# An antibody against FlgB, swap by swap

FlgB is a protein of the rod in the bacterial flagellar basal body. The site considered here spans its N-terminus, the helix that follows, and a helical stretch near its C-terminus.

Target sequence: MALVGLERALDVLVMRAQVLAGNLANASTPGYLRRDVPFYEAMRTALAGQPLSRVPTRLDMTSAVRGDGNNTTPEKELAALTETSLLYRTILQLTEKGLAQLQAAITEGRRV

Starting antibody Fv: VH: QVQLVESGGGVVQPGGSLRLSCAASGFTFSDDQMHWVRQVPGKGLEWVAIISYGGRLKYYADSVQGRFTISRDNSKKTLFLRMNSLRAEDTAVYYCAKLPDTYSPEGYWGQGTLVTVSS VL: DIQMTQSPSTLSASVGDRVTITCRASQGISNDLAWYQQKPGKAPKLLIYKASSLQSGVPSRFSGSGSGTEFTLTITSLQPEDFATYYCQQYYNLYTFGQGTKVEIK

The two are predicted to dock like this:
Amino acid sequence: MALVGLERALDVLVMRAQVLAGNLANASTPGYLRRDVPFYEAMRTALAGQPLSRVPTRLDMTSAVRGDGNNTTPEKELAALTETSLLYRTILQLTEKGLAQLQAAITEGRRV
Amino acid sequence: QVQLVESGGGVVQPGGSLRLSCAASGFTFSDDQMHWVRQVPGKGLEWVAIISYGGRLKYYADSVQGRFTISRDNSKKTLFLRMNSLRAEDTAVYYCAKLPDTYSPEGYWGQGTLVTVSS
Amino acid sequence: DIQMTQSPSTLSASVGDRVTITCRASQGISNDLAWYQQKPGKAPKLLIYKASSLQSGVPSRFSGSGSGTEFTLTITSLQPEDFATYYCQQYYNLYTFGQGTKVEIK
């Protein structure tokens, strides 16, 4: 059992929470474009034991832009932040069996 | 040359507390998960606890859950075991160890420190 | 909880003998198994990881095999320094040691 991948996953969740909190702080900033972490790929990289610095944040160029040029939706940013925080606490509280199941589910490759 | 050196063992009464330390050198301590393993004299090995490299994930054997706390200080390259509510069955040599895992094939052990729980 | 059972508990052998120690897991552990050697008054020494991979500096007379629930450590020509206690250990889900096998001089 290797805990390195799970602790890297916690680092991804902290990074995502920081990015989402930054989006919320800029919800009234004209021209601000929201950022996020490519969550699935970042978690896969982390669970493989890769350093977090290899998982960049990305500007979201696809969300609807408001009249002031800002593309945040504070309600959605808060929901994503809540989900991120819940998963972080869940990982810390899982039993050994639950951690193994979670790690397997996150590392499972794409399937149709 | 990897070294793990335990200290803090001794004689303690039942219900007492003790804190073990393990000084690490010769490898990148902050990259590795670390373990405590114990051995009653003349008996087999028993795994006690694991801590993740960053210290956020900790797991314990059922026999010590709720009584023992594993911790680490990466800046001082030191592993700790705080033992509370000690029982006679906790009498053992306690080893600080790096054990094999998915990402690291290496195993390193300290010399052990004796903890005796007797009235 | 994954239980590890070694057999035999004690083994008598002569220098030059082929020695085989078996380890059985209570459930499948893939190949997440290590073998250790321990001499009296000393810490254990890692011999084998991943069931069959020889640790650096360990003599080639040591070999490991098996997967799933059944594993074997083999010493092909026992040397005087090989009289010791041997432990298997799973690291599939947390960590569990076998009860040990003492290899004694005949």
């Amino acid at each position: 059992m290797a805990l390195v991948g799970l602790e890297r996953a916690l680092d991804v969740l902290v990074m995502r929470a920081q990015v989402l909190a930054g989006n919320l702080a800029n919800a009234s900033t004209p021209g601000y474009l929201r950022r996020d972490v490519p969550f699935y790929e970042a978690m896969r990289t982390a669970l493989a034991g890769q350093p977090l610095s290899r998982v960049p944040t990305r500007l979201d160029m696809t969300s609807a832009v408001r009249g002031d040029g800002n593309n945040t939706t504070p309600e959605k940013e808060l929901a994503a932040l809540t989900e991120t925080s819940l998963l972080y606490r869940t990982i810390l509280q899982l039993t050994e069996k639950g951690l193994a199941q979670l790690q397997a589910a996150i590392t499972e490759g794409r399937r149709v | 040359q990897v070294q793990l050196v335990e200290s803090g063992g001794g004689v303690v009464q039942p219900g007492g507390s003790l804190r073990l330390s393990c000084a690490a050198s010769g490898f990148t301590f902050s990259d590795d998960q670390m373990h405590w393993v114990r051995q009653v004299p003349g008996k087999g090995l028993e795994w006690v606890a694991i801590i993740s490299y960053g210290g956020r994930l900790k797991y314990y054997a059922d026999s010590v859950q709720g009584r023992f706390t594993i911790s680490r200080d990466n800046s001082k390259k030191t592993l700790f075991l705080r033992m509370n509510s000690l029982r006679a069955e906790d009498t053992a040599v306690y080893y600080c160890a790096k054990l094999p895992d998915t990402y690291s094939p290496e195993g390193y052990w300290g010399q052990g420190t004796l903890v005796t729980v007797s009235s | 909880d994954i239980q590890m059972t070694q057999s035999p508990s004690t083994l008598s052998a002569s220098v030059g003998d082929r020695v085989t120690i078996t380890c059985r897991a209570s459930q499948g552990i893939s190949n997440d198994l290590a073998w250790y050697q321990q001499k009296p008054g000393k810490a254990p020494k890692l011999l084998i990881y991943k069931a069959s991979s020889l640790q650096s500096g360990v003599p080639s007379r040591f070999s490991g095999s098996g997967s799933g629930t059944e594993f074997t450590l083999t010493i092909t020509s026992l040397q005087p320094e090989d009289f010791a206690t041997y432990y298997c250990q799973q690291y599939y889900n947390l960590y569990t040691f076998g009860q040990g096998t003492k290899v004694e001089i005949k």

HC and LC mark heavy- and light-chain residues, numbered sequentially along each chain; residues without either label belong to FlgB. All structures and binding outcomes here were computational estimates, and none was measured.

Initially, CDR-H2 lay along the helix bearing Leu3, Glu7 and Asp11, CDR-H3 touched Ala2 and Val4, and CDR-L3 met Met1 and Glu96. Each step was compared with the parent sequence, the best design up to that point.

## The heavy chain at the N-terminal helix, and CDR-L3 beside it

Step 1 put aspartate in place of HC Gln33 (CDR-H1) and lysine in place of HC Gly54 (CDR-H2). The pair was predicted to improve binding. The glutamine had hydrogen-bonded to the backbone of Met1 and Leu3, whereas the aspartate rested against Leu3. CDR-H2 lost some backbone hydrogen bonds to Glu7, but the lysine lay along that residue and formed a salt bridge with Asp11. A positive charge beside this acidic patch plausibly outweighed the losses. Both swaps entered the parent sequence.

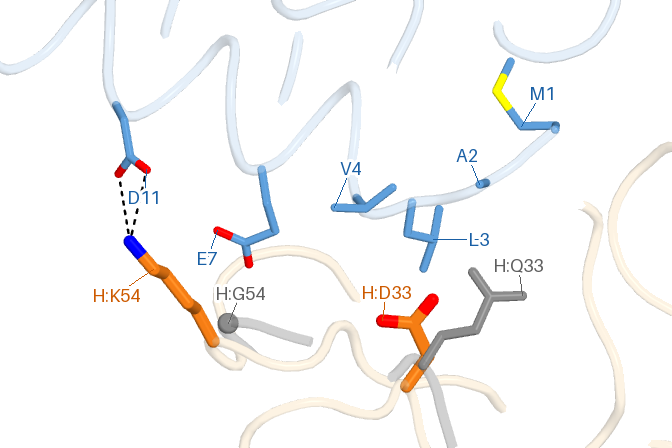
Aspartate in place of HC Gln33 and lysine in place of HC Gly54 near Leu3, Glu7 and Asp11, with old side chains gray, new ones orange and target residues blue. In every panel, a dashed line is a polar contact in that particular model; the text counts only contacts that most of the models share.

Step 2 stayed in CDR-H2, with lysine in place of HC Tyr53 and isoleucine in place of both HC Arg56 and HC Leu57. Predicted affinity fell sharply, and no reliable complex emerged. The tyrosine had covered Val4 and Glu7, the arginine had formed salt bridges with Glu7 and Asp11, and the leucine had nestled among Leu6, Leu10, Ile91 and Leu92. Charge pairing and hydrophobic fit may both have suffered.

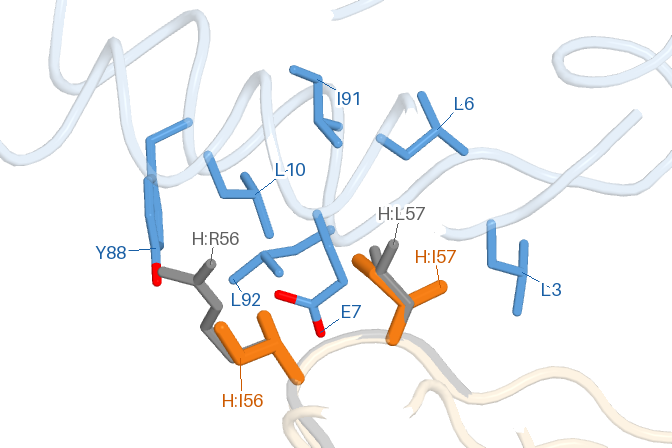
Isoleucine in place of HC Arg56 and HC Leu57, overlaid on the parent pose near Glu7, Leu10 and Ile91.

In CDR-L3, step 3 tried valine in place of LC Tyr92 and proline in place of LC Leu94. This was computed to be strongly unfavorable, leaving the binding geometry uncertain. The tyrosine's backbone had hydrogen-bonded to that of Met1, and the leucine had touched Glu96 and Leu99. Proline restricts backbone shape and might have distorted the loop.

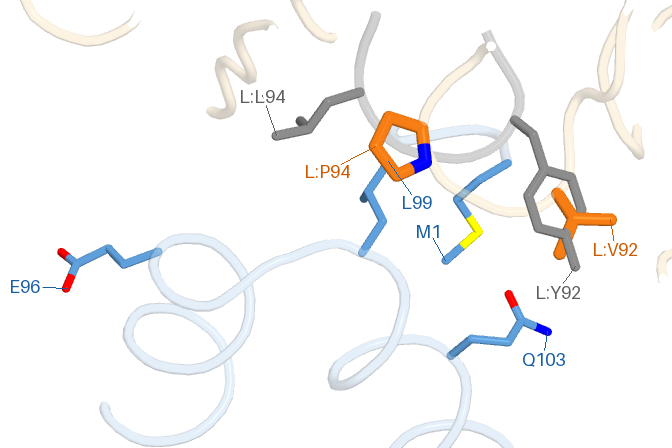
Valine in place of LC Tyr92 and proline in place of LC Leu94, near Met1, Glu96 and Leu99.

Methionine in place of HC Asp33 and leucine in place of HC Arg56 made up step 4, which was predicted to impair binding severely. The antibody could not be placed with confidence. The aspartate's fit against Leu3 may have mattered, but the clearer chemical loss was the arginine's charge, which leucine cannot supply to Glu7 and Asp11.

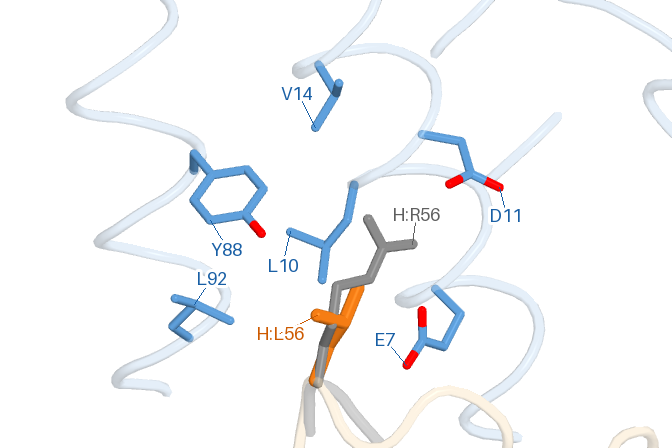
Leucine in place of HC Arg56, superimposed on the parent pose beside Glu7, Leu10 and Asp11.

## Where the N-terminus meets the C-terminal stretch

Step 5 combined leucine in place of HC Tyr53, tyrosine in place of LC Asp32 (CDR-L1) and phenylalanine in place of LC Asn93 (CDR-L3). Predicted affinity rose. The leucine kept the tyrosine's contacts with Val4 and Glu7, and neither residue at LC position 32 touched FlgB consistently. Where the asparagine had reached only Ala100, the phenylalanine also covered Met1, Glu96 and Leu99. A ring spanning this largely nonpolar surface was the likeliest contributor, though HC Asp33 and HC Tyr59 also gained hydrogen bonds to the target backbone. All three swaps were carried forward.

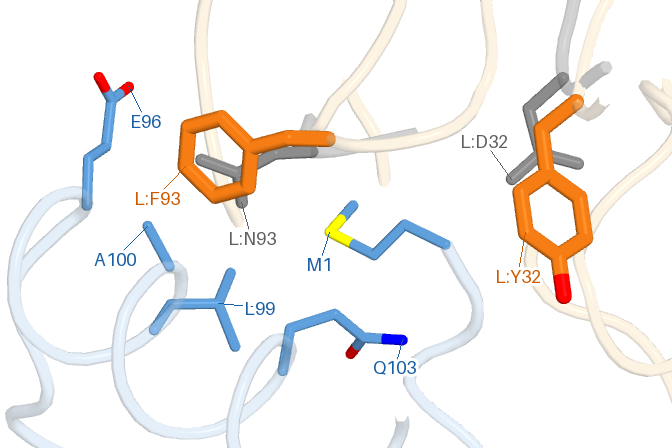
Phenylalanine in place of LC Asn93 and tyrosine in place of LC Asp32, shown with Met1, Glu96, Leu99 and Ala100.

With glutamine in place of HC Tyr59 (CDR-H2) and phenylalanine in place of LC Tyr91 (CDR-L3), step 6 was computed to be unfavorable. The light-chain swap preserved a backbone hydrogen bond to Met1. HC Tyr59, however, had lain against Leu3, Glu96 and Leu99 while bonding to the backbone of Leu94, and glutamine engaged only Thr95. Its new hydrogen bond apparently could not replace the ring's packing.

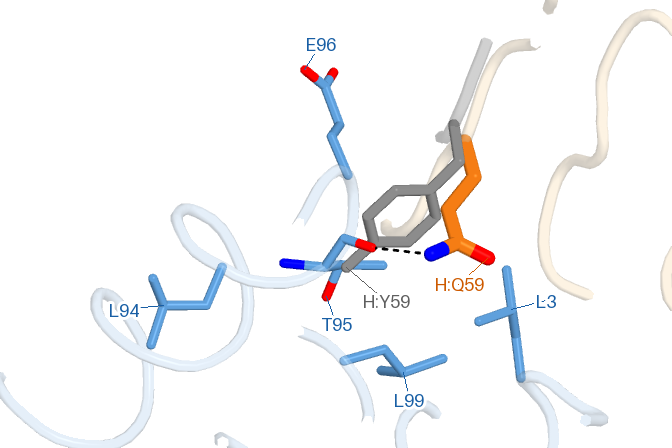
Glutamine in place of HC Tyr59, with Leu3, Leu94, Thr95 and Leu99.

Step 7 introduced asparagine in place of HC Leu53 and threonine in place of HC Tyr59. Again, predicted affinity fell. The asparagine lost Val4 and only grazed Glu7, while the threonine traded the tyrosine's contacts for a hydrogen bond to the Thr95 backbone. Both small polar residues probably left nonpolar surface uncovered.

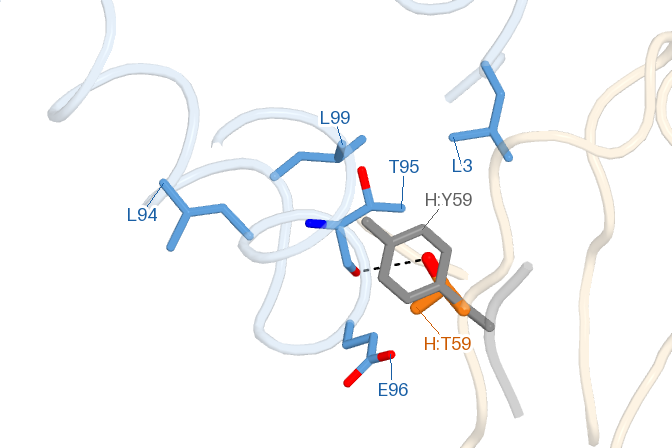
Threonine in place of HC Tyr59, near Leu3, Thr95, Glu96 and Leu99.

## CDR-H3 and the flanks of the site

Step 8, alanine in place of HC Ser52 (CDR-H2) with methionine in place of HC Tyr103 (CDR-H3), was predicted to impair binding. Alanine still touched Leu3 and Glu7 but lacked the hydroxyl that had bonded to Glu7. Methionine met only Ala2, whereas the tyrosine had contacted Val4 and Gly49 and hydrogen-bonded to Arg8. Either loss could explain the result.

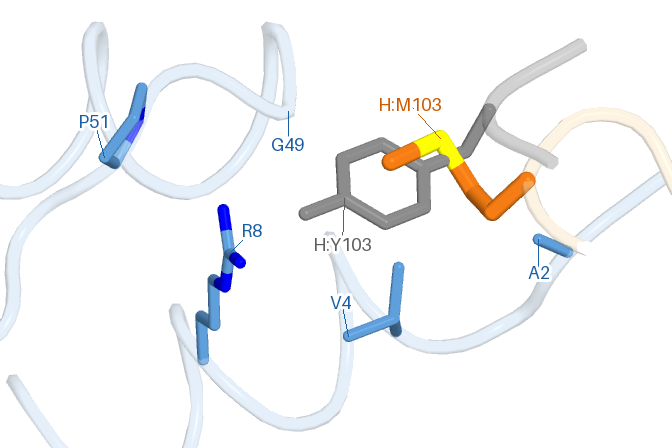
Methionine in place of HC Tyr103, with Ala2, Val4, Arg8 and Gly49.

Step 9 placed serine in place of HC Asp101 (CDR-H3) and phenylalanine in place of LC Ser30 (CDR-L1). The combination was computed to be favorable. The new serine touched Ala2 just as the aspartate had. LC Ser30 had made no lasting contact, but the larger phenylalanine reached Thr107 and Arg111. LC Tyr92 also settled against Gln103 and Thr107 and regained its backbone bond to Met1. The wider light-chain footprint offered a plausible explanation, and both swaps joined the parent sequence.

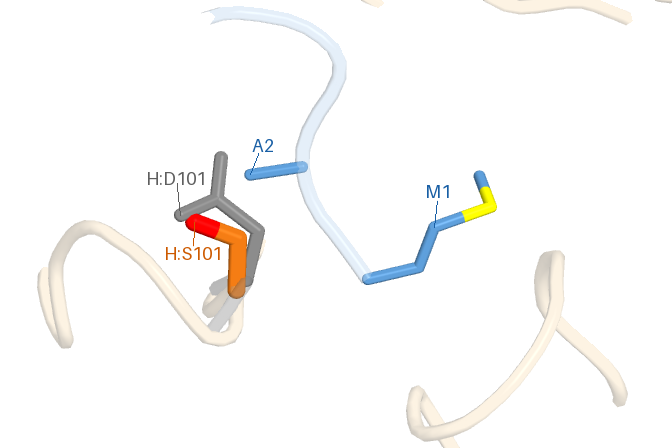
Serine in place of HC Asp101, beside Met1 and Ala2.

## CDR-H2 and the surfaces around Leu3

Phenylalanine in place of HC Ile50 and histidine in place of HC Arg56, both in CDR-H2, formed step 10. Predicted affinity fell steeply, with no dependable pose. A bulky ring may have crowded Leu3, which the isoleucine had touched. Histidine, shorter than arginine and mostly neutral, was also unlikely to sustain the salt bridges to Glu7 and Asp11.

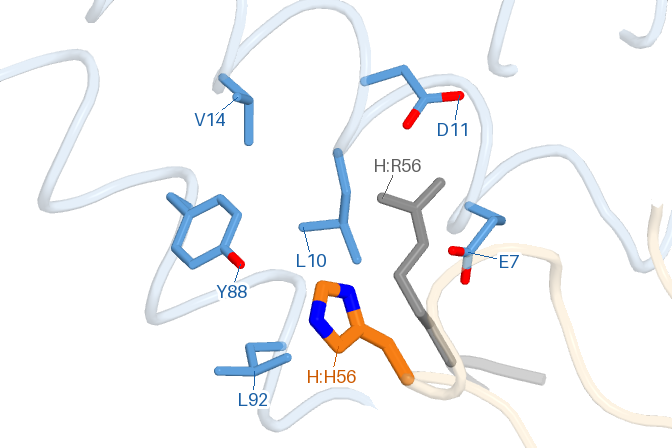
Histidine in place of HC Arg56, near Glu7, Leu10 and Asp11.

Step 11 brought proline in place of HC Ile51, asparagine in place of HC Ser52 and arginine in place of LC Phe93. It was predicted to impair binding greatly, and the complex was poorly defined. The isoleucine had only brushed Leu3, but proline could have bent the strand that positioned HC Ser52 against Glu7. Arginine also put a charge where the ring had covered Met1 and Leu99.

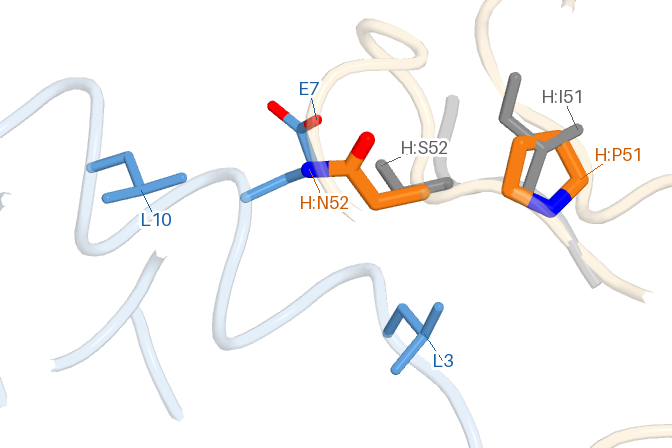
Proline in place of HC Ile51 and asparagine in place of HC Ser52, laid over the parent pose near Leu3 and Glu7.

Step 12 used isoleucine in place of HC Leu57, serine in place of LC Phe30 and isoleucine in place of LC Phe93. The set was computed to be highly unfavorable. HC Ile57 kept Leu3, Leu6 and Leu10 but exchanged Ile91 and Leu92 for Glu7 and Thr95. The serine lost Thr107 and Arg111, and LC Ile93 held Leu99 and Ala100 without reaching Met1 or Glu96. Shape and reach seemed to matter beyond hydrophobicity alone.

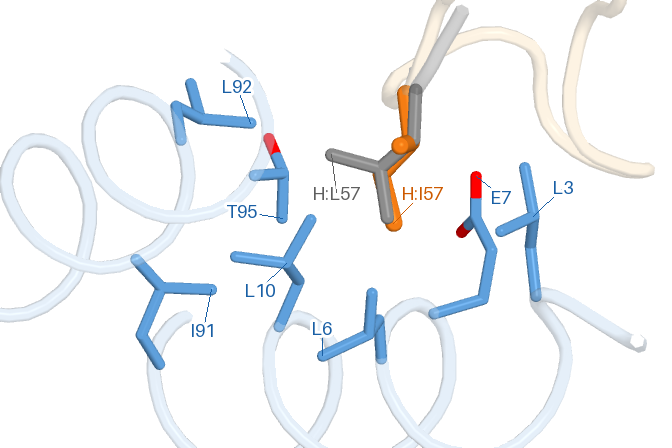
Isoleucine in place of HC Leu57, among Leu6, Leu10, Ile91, Leu92 and Thr95.

After valine in place of HC Ile50 and glycine in place of HC Leu57, in step 13, predicted affinity fell a long way. No convincing arrangement was found. Both swaps shrank side chains that had touched Leu3, and glycine presumably left a gap between Leu10 and Ile91.

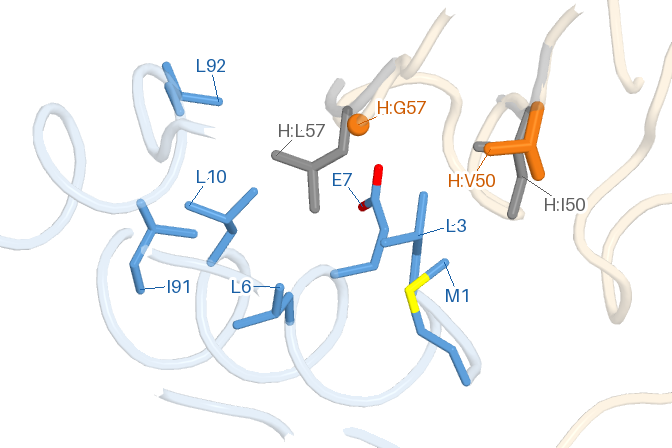
Valine in place of HC Ile50 and glycine in place of HC Leu57, overlaid on the parent pose near Leu3, Leu10 and Ile91.

Step 14 paired threonine in place of HC Ser52 with histidine in place of HC Lys54. Binding was predicted to be badly impaired, and the pose was unresolved. Threonine retained a hydroxyl, but its extra methyl may have fitted poorly between Leu3 and Glu7. Histidine probably could not reproduce the lysine's salt bridge to Asp11.

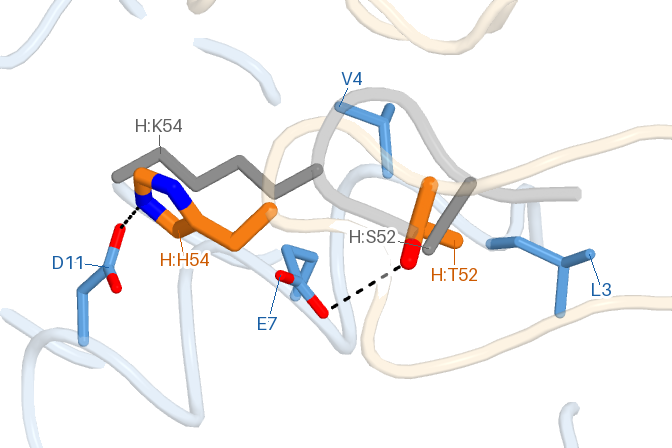
Threonine in place of HC Ser52 and histidine in place of HC Lys54, near Leu3, Glu7 and Asp11.

## Around Val4, the acidic patch and Met1

Step 15 tested glutamate in place of both HC Asp32 (CDR-H1) and HC Tyr103, with glutamine in place of LC Leu94. These swaps were computed to be very unfavorable. HC Glu32 lost the aspartate's faint contact with Val4. HC Glu103 set a charge against Ala2 and Val4, where an aromatic ring had covered the valine. The glutamine gained a hydrogen bond to Glu96 but lost the leucine's contact with Met1. Polar groups seemed ill suited to the nonpolar side chains of the N-terminus.

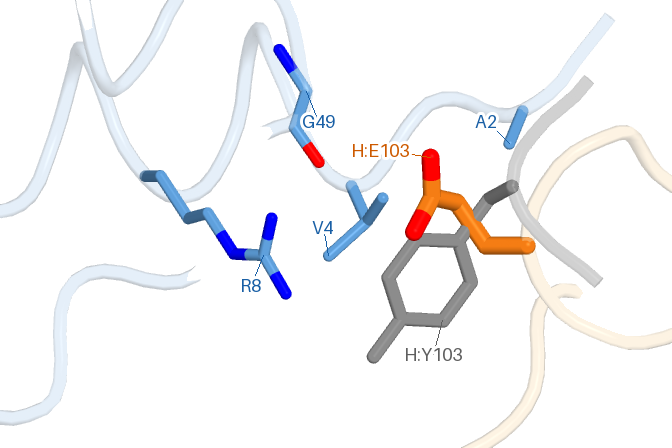
Glutamate in place of HC Tyr103, near Ala2, Val4 and Arg8.

Step 16 restored starting residues: tyrosine in place of HC Leu53, glycine in place of HC Lys54 and aspartate in place of HC Ser101. Predicted affinity fell markedly. The tyrosine added contact with Arg8 and a hydrogen bond to Asp11, and the aspartate still touched Ala2. Glycine bonded to Glu7 through its backbone but gave up the Asp11 salt bridge. This fitted a role for the lysine's charge, although HC Leu57 and HC Tyr59 lost contacts too.

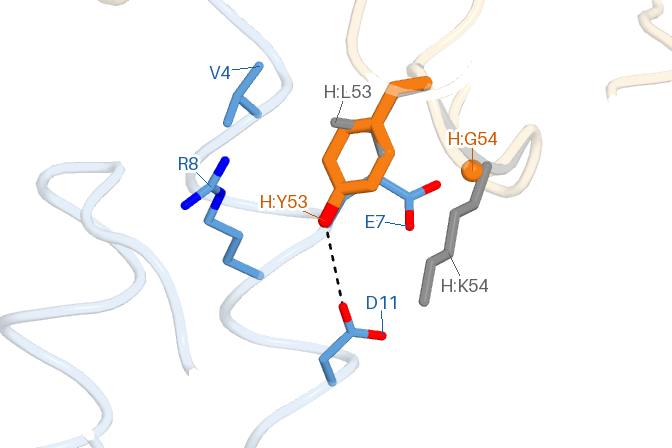
Tyrosine in place of HC Leu53 and glycine in place of HC Lys54, with Val4, Glu7, Arg8 and Asp11.

Glutamate in place of HC Arg56 and valine in place of HC Leu57, step 17, were predicted to impair binding heavily. No trustworthy complex resulted. The charge facing Glu7 and Asp11 was reversed, inviting repulsion, and valine was probably too short to span the leucine's hydrophobic pocket.

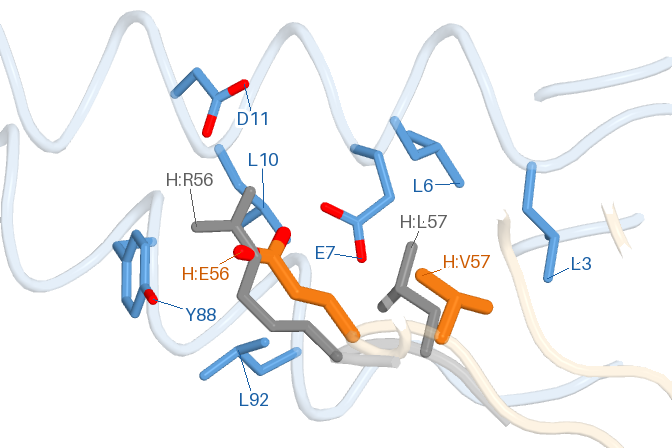
Glutamate in place of HC Arg56 and valine in place of HC Leu57, superimposed on the parent pose near Glu7, Asp11 and Leu92.

Step 18 put arginine in place of HC Tyr103 and phenylalanine in place of LC Tyr95 (CDR-L3). It was computed to be unfavorable. The arginine kept the contact with Val4 but brought its positive charge close to Arg8. The phenylalanine still lay against Met1, without the hydroxyl that had bonded to its backbone. Either change could have been costly.

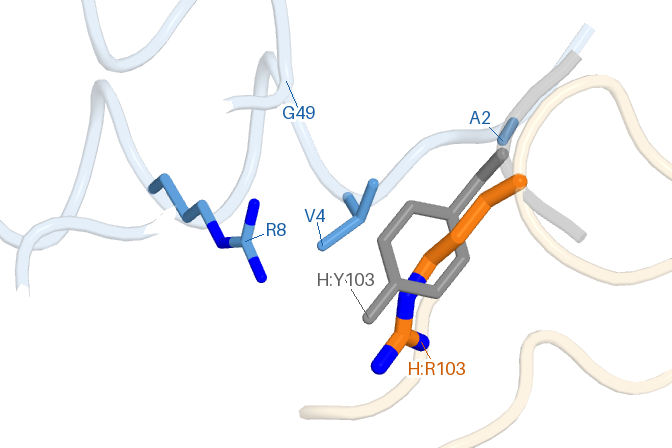
Arginine in place of HC Tyr103, beside Val4 and Arg8.

## The whole interface

The best design came from step 9 and carried the swaps of steps 1, 5 and 9. Its interface was modelled with confidence, and its predicted binding was far better than that of the starting antibody.

Final sequence: VH: QVQLVESGGGVVQPGGSLRLSCAASGFTFSDDDMHWVRQVPGKGLEWVAIISLKGRLKYYADSVQGRFTISRDNSKKTLFLRMNSLRAEDTAVYYCAKLPSTYSPEGYWGQGTLVTVSS VL: DIQMTQSPSTLSASVGDRVTITCRASQGIFNYLAWYQQKPGKAPKLLIYKASSLQSGVPSRFSGSGSGTEFTLTITSLQPEDFATYYCQQYYFLYTFGQGTKVEIK

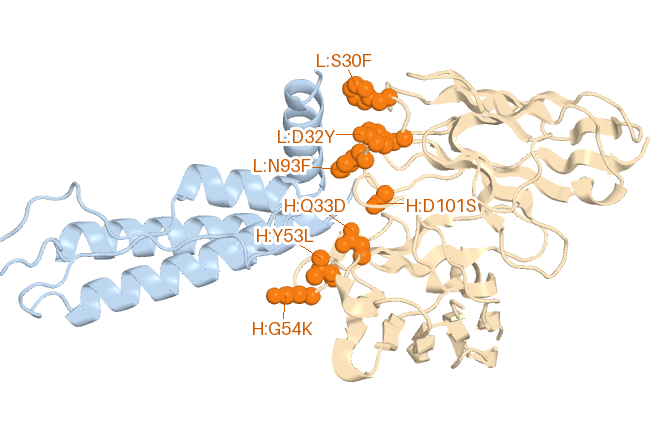
The final complex, with FlgB pale blue, the antibody pale orange and side chains that differ from the start as orange spheres.

Because every step combined swaps, preferences at single positions remained inferences. At Glu7 and Asp11, the predictions favored long, positively charged side chains, HC Lys54 and HC Arg56, supported by the small hydroxyl of HC Ser52. Around Leu3, Leu6, Leu10, Ile91 and Leu92, they favored closely fitted aliphatic residues, HC Ile50 and HC Leu57.

Aromatic rings were preferred at HC Tyr59 and LC Phe93, over Leu99 and its neighbors, and at LC Phe30, toward Thr107 and Arg111. Val4 suited the uncharged cover of HC Leu53 and HC Tyr103. At Met1, the favored arrangement combined packing by LC Leu94 with hydrogen bonds from LC Tyr95 and the CDR-L3 backbone.

The predictions argued against removing or reversing the positive charges at the acidic patch, shortening or β-branching HC Leu57, giving up the aromatic contacts, charging HC position 103, and introducing proline into CDR-H2 or CDR-L3.